The target is a bacterial CoA-binding protein.

Target sequence: MFANPNEDEIRHLLRTVKTVAVVGFSPQPDRPSHRVALALRLAGYRVIPVRPGLDEGLGEKAYASVRDLPEVPDVVDVFRAPDAVDAIVDECIARGVTRLWLQDGVINEAAAERARAAGLTVVMDRCMLRDQGLLA

Starting nanobody, numbered sequentially along the chain: QVQLQESGGGLVQAGGSLRLSCVASGRISRLNIMVWFRQAPGKERKFVAAIIEGGTYYAESVKGRFTISRDNAKNTVHLQMNSLKPEDTAVYYCHSYTGDFKDDYWGKGTQVTVSS

In silico complex, binder last:
């Protein structure tokens, strides 16, 4: 059974990462993947939007996939359906990503276990914005 | 609780300048997040600039040409737009988020048209 890192590990992750690739980024300002991405950027993270067919997000160049990123991000932050997570894990492993964050409701225990077995730090079913503490 | 009203839009020739204002009614704390978005015909709303305590942020396409600023005494946020291009033609929306990002407020927008 998958279990998240403890509070100290999550806190350490949030203090350590600088570049966040937001997979499932929406160009619609009212969507959670847009609101969280914007908030993370305002908190000082470099946010890279990832979405097929999108040229830009948050005024920055967007990329179609984790494989297409110009550099390895410090964390991949996922707003996709649970059944999309296995493919994203494959891309993270291939790209050398070491941290995977599955946002609220993105639950795929088998994929999370596989990523952890491959050496990634995995956080599942939590919100990076909420855990970072900007919501105060 | 918060109402936003934009003004300052209009028609301007390429290379010209406009200054947009967004007046908030209600309480705007120093921790409020104030954002300008714009929407060109047939396109999605896109981020332009944001101001928070301690920082300003700009879309790459407007850096060096646009300046966001805040007058807390008047509960007003400004967007100074210089060196305007036809690509800047859009309805500009003022937007604010509550600190917990649970609620947000939109203005009605102000039209900016840049002719070549």

All structures and binding changes here are computed predictions, not measurements.

## Mutant 1

With D100N and F101V in CDR3, computed binding goes down sharply. The binder's Phe101 lies against the target's Ala39, Leu129 and Leu135 and hydrogen-bonds to Arg35 through its backbone. Valine only grazes Arg35, Asn100 loses aspartate's faint touch on Leu135, and the pose shifts. Losing the large ring is a plausible cause, though the edits are not separated.

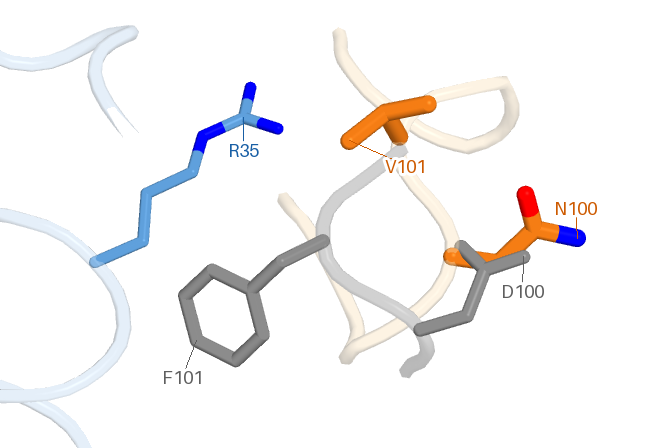
F101V and D100N near target Arg35, with the old binder laid onto the new pose (old side chains gray, new orange, target residues blue). These views use one predicted model apiece and draw its polar contacts as dashes; some don't hold up in repeat predictions, and the text doesn't count them.

## Mutant 2

Y97S and D100I, both in CDR3, are predicted to be strongly deleterious. No reliable pose emerges. In the running best, still the starting design, Tyr97 rests against the target's Arg35 and Leu38, a surface that serine is probably too small to cover.

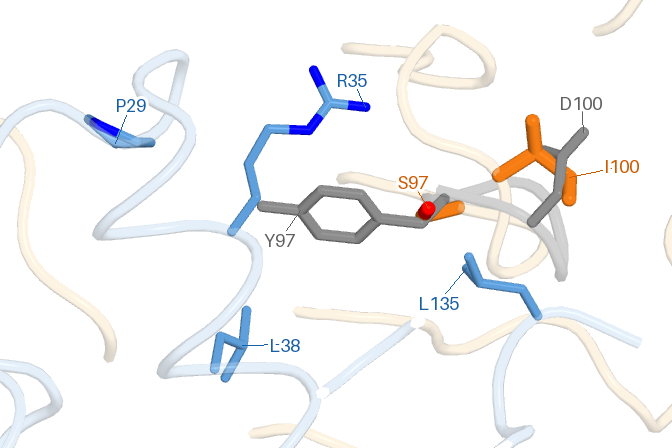
Y97S and D100I laid onto the earlier pose, with target Pro29, Arg35, Leu38 and Leu135.

## Mutant 3

The CDR2 edit Y57Q is predicted to bind better and becomes the running best. Tyr57 contacts the target's Leu42 and hydrogen-bonds to its backbone. Glutamine bonds to the backbone of Arg41 instead and lies against both residues, so a slimmer polar side chain may fit this part of the helix better. The binder's Ile33 also gains contact with Ala39, Leu42 and Leu135, while its Glu44 leaves Pro27 and its Phe101 leaves Ala39.

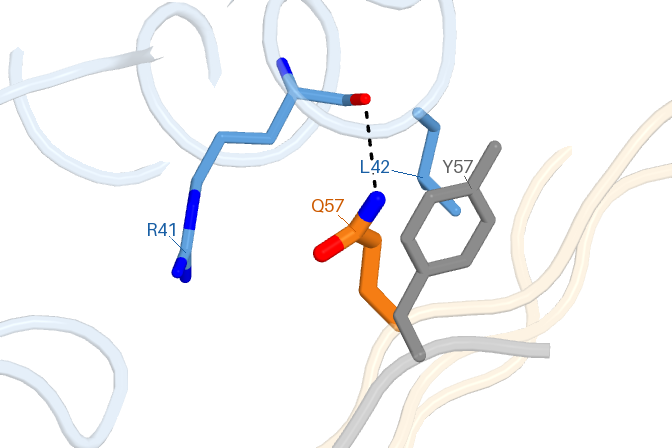
Y57Q beside target Arg41 and Leu42.

## Mutant 4

Combining I33V (CDR1), A50K (CDR2) and Y97S makes computed binding go down steeply. The complex has no dependable pose. Ala50 sits against the target's Leu38 and Leu42, where a long, charged lysine would probably be crowded and poorly solvated. The mutant also shortens Ile33 and removes the ring beside target Arg35, so the cause is uncertain.

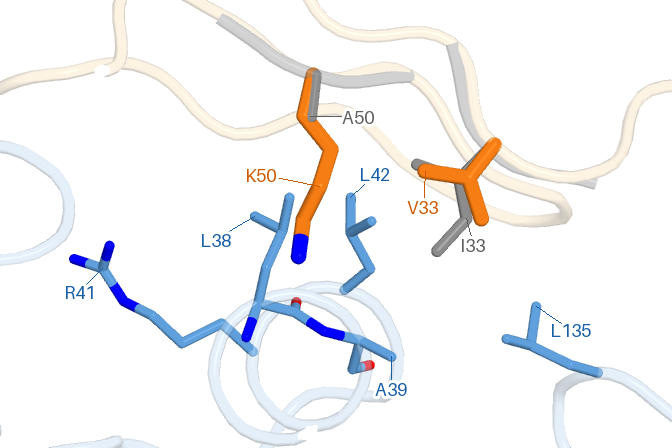
I33V and A50K laid onto the earlier pose, with target Leu38, Ala39, Leu42 and Leu135.

## Mutant 5

The mutant carrying I52L and Q57Y in CDR2 and D104Q in CDR3 is predicted to bind far worse. Ile52 reaches the target's Leu42, Leu134 and Leu135, but leucine keeps only Leu42. Restoring Tyr57 gives up glutamine's hydrogen bond to Arg41. Neutral Gln104 cannot form aspartate's salt bridge with Arg35 and rests against Asp30 instead. Each loss could contribute.

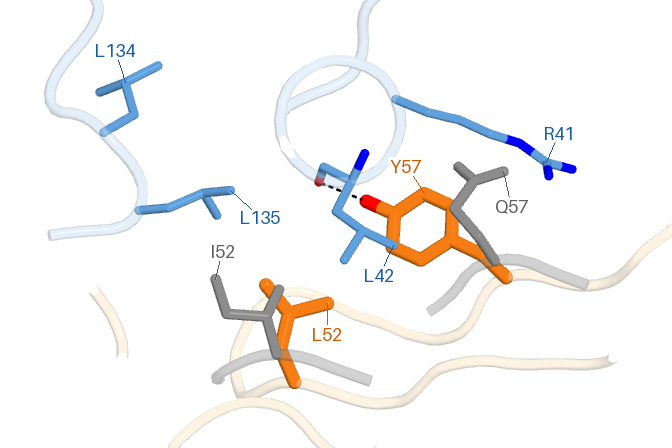
Q57Y and I52L with target Arg41, Leu42, Leu134 and Leu135.

## Mutant 6

I52T and F101M bring a large drop in computed binding. The smaller, more polar Thr52 retains the target's Leu42 but loses Leu134 and Leu135. Met101 keeps Arg35 and Leu129, trading Leu135 for Pro32 and Val36. Although the binder's Tyr97 gains a hydrogen bond to Arg35, those from its Gln57 to Arg41 and its Glu60 to Gly59 disappear, suggesting a disturbance beyond the edited sites.

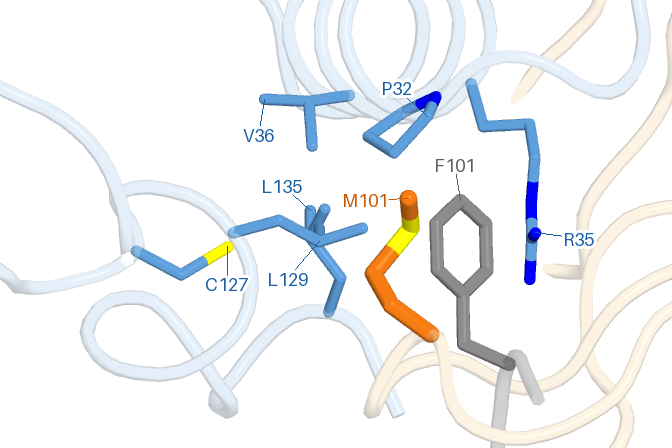
F101M among target Pro32, Arg35, Val36, Leu129 and Leu135.

## Mutant 7

Together, I33V, Q57H and F101L are predicted to be highly deleterious. Of the target residues Ile33 touches, valine keeps Leu42 and loses Ala39 and Leu135. His57 hydrogen-bonds to the target's Glu60 and Leu58 backbone. Leu101 stays on Arg35 and picks up Pro32 and Val36, but loses Leu129 and Leu135. The thinner hydrophobic contact may outweigh the new polar bonds.

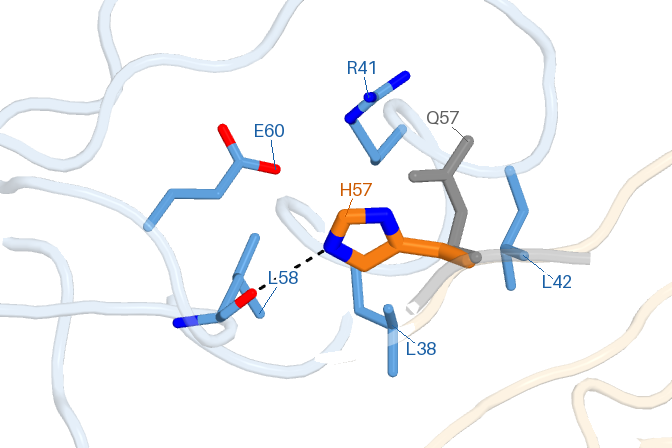
Q57H with target Arg41, Leu42, Leu58 and Glu60.

## Mutant 8

Computed binding goes down heavily with I33V, A50I and F101T. The predicted pose is too uncertain to give new contacts. Isoleucine suits the target's Leu38 and Leu42 chemically but may be too bulky for the space Ala50 fills, and threonine offers little of Phe101's hydrophobic surface.

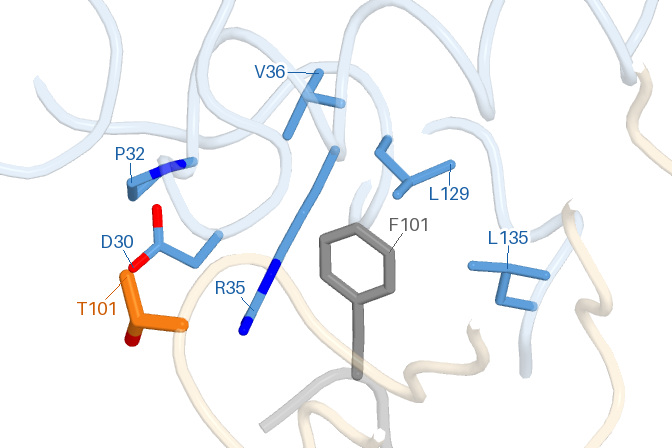
F101T laid onto the earlier pose, with target Pro32, Arg35, Val36, Leu129 and Leu135.

## Mutant 9

A50R, F101V and D104N give a mutant predicted to bind much worse. It finds no convincing pose. Arginine puts bulk and charge where Ala50 meets the target's leucines, valine removes the ring at 101, and asparagine removes the charge that pairs with target Arg35. Their separate effects are unknown.

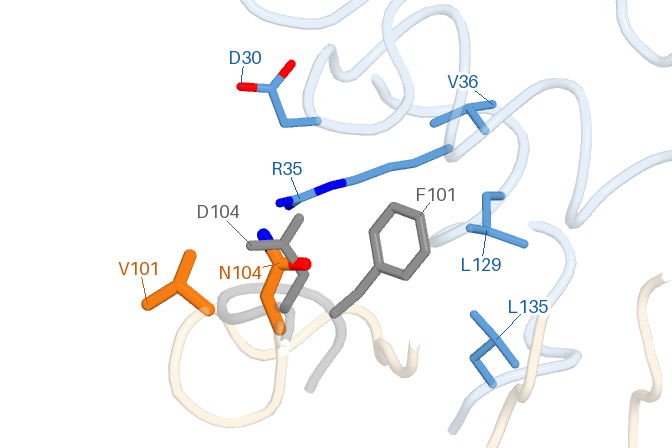
F101V and D104N laid onto the earlier pose, with target Asp30, Arg35, Leu129 and Leu135.

## Mutant 10

For T56M (CDR2) with H95L and F101Y (CDR3), computed binding goes down a long way. No trustworthy pose is found. Thr56 and His95 only brush the target's Leu42 and Pro29, respectively, so their contacts explain little. Tyrosine preserves the ring at 101, but its hydroxyl may be unwelcome near the target's Leu129 and Leu135.

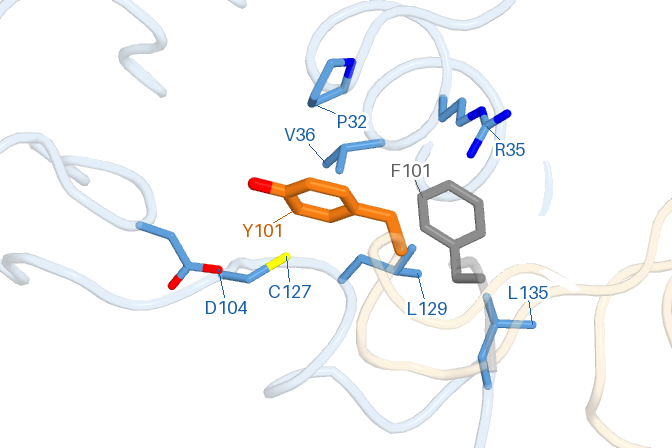
F101Y with target Pro32, Arg35, Val36, Leu129 and Leu135.

## Mutant 11

The CDR3 pair Y97F and G99L is predicted to be beneficial, and both edits join Gln57 in the running best. Phe97 keeps tyrosine's contact with the target's Arg35 and adds Leu38. Leu99 settles against Leu135, which glycine hardly reaches, while the binder's Ile33 and Phe101 lose that residue. Both edits bring nonpolar surface to target leucines, which may explain the gain, but neither is tested alone.

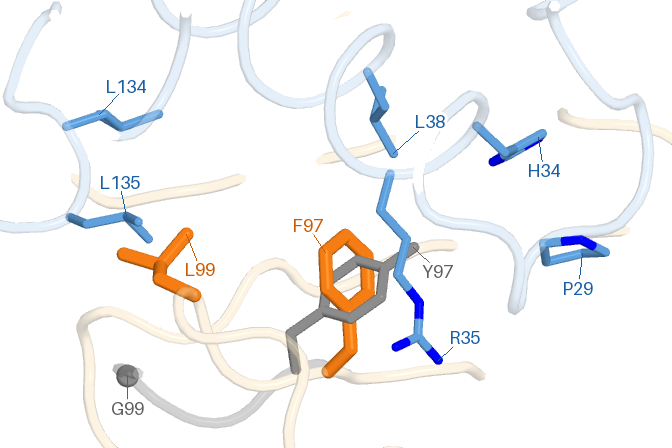
Y97F and G99L with target Arg35, Leu38, Leu134 and Leu135.

## Mutant 12

With A59D (CDR2) and L99F, the binder is predicted to bind far worse. Its placement becomes unreliable. Ala59 lightly touches the target's Leu58 and Gly59, so aspartate could crowd that loop or be repelled by the target's neighboring Glu60. Phenylalanine may also be too broad for Leu99's place against Leu135.

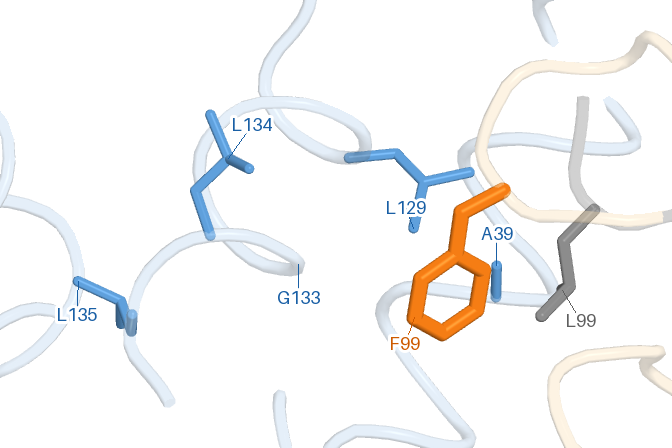
L99F with target Ala39, Leu129, Leu134 and Leu135.

## Mutant 13

I33V, Q57H and the CDR3 edit D103K make computed binding go up, and all three enter the running best. His57 keeps a hydrogen bond to the target's Arg41, adds one to the Leu58 backbone and lies against target Glu60, apparently bridging helix and loop. Val33 keeps Leu42 but loses Ala39. Position 103 has no lasting target contact before or after, so contacts reveal no role for lysine.

Mutant 7 also carries I33V and Q57H, which casts suspicion on its F101L. The comparison is imperfect because positions 97, 99 and 103 differ too.

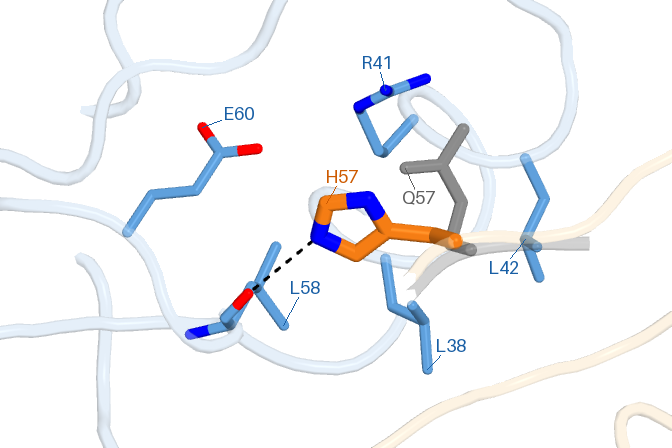
Q57H beside target Leu38, Arg41, Leu58 and Glu60.

## Mutant 14

The CDR2 edits I52P and H57R are predicted to be severely deleterious. No credible pose remains. Proline could distort CDR2 where Ile52 meets the target's Leu42. Arginine is longer than histidine and would put a positive charge beside target Arg41, probably upsetting the hydrogen bonds there.

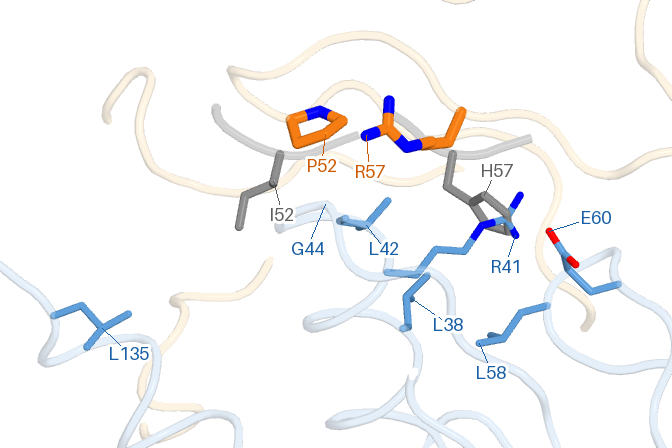
H57R and I52P with target Arg41, Leu42, Leu58 and Glu60.

## Mutant 15

G54T (CDR2) with F97H is predicted to bind worse. Thr54 just reaches the target's Leu135, where glycine has no stable contact. His97 stays against Arg35 but loses Leu38, suggesting that a smaller, polar ring covers this surface less well. Neither edit is kept.

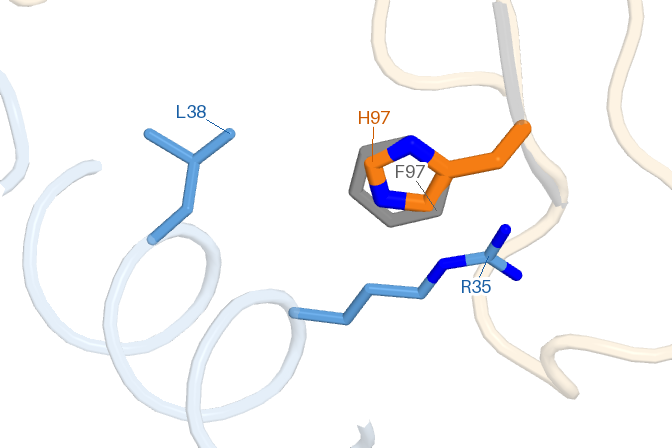
F97H beside target Arg35 and Leu38.

## Overall best

Mutant 13 is the overall best and is predicted to bind far better than the start, with a confidently modelled interface. It carries I33V, Y57H, Y97F, G99L and D103K.

Final sequence: QVQLQESGGGLVQAGGSLRLSCVASGRISRLNVMVWFRQAPGKERKFVAAIIEGGTHYAESVKGRFTISRDNAKNTVHLQMNSLKPEDTAVYYCHSFTLDFKKDYWGKGTQVTVSS

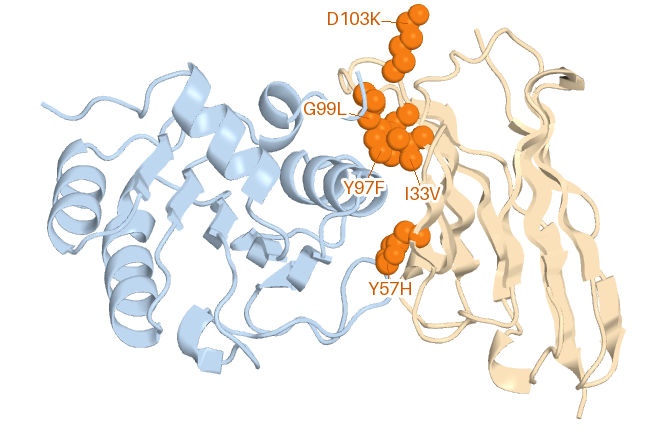
The final complex, with the target pale blue, the binder pale orange and side chains that differ from the start as orange spheres.

## What the target wants

The predictions favor nonpolar coverage of the target's helical face. Binder Val33, Ala50 and Ile52 meet Leu42, Phe97 covers Arg35 and Leu38, and Leu99 reaches Leu135. Phe101 lies against Pro32, Arg35, Val36 and Leu129. The framework, untested here, adds Phe37 on Pro29 and His34, Phe47 on Leu38 and Leu58, and Trp106 on Pro29.

The favored polar partners are glutamine or histidine at binder position 57, hydrogen-bonding to target Arg41, and an acid at 104 for Arg35. The binder's Glu60 also holds target Gly59 through a backbone hydrogen bond.

Computed binding goes down in every mutant that replaces Phe101 or Ile52, enlarges Ala50, neutralizes Asp104, or puts serine or histidine at 97. These are the changes to avoid, though each occurs only alongside other edits and none is established as the sole cause.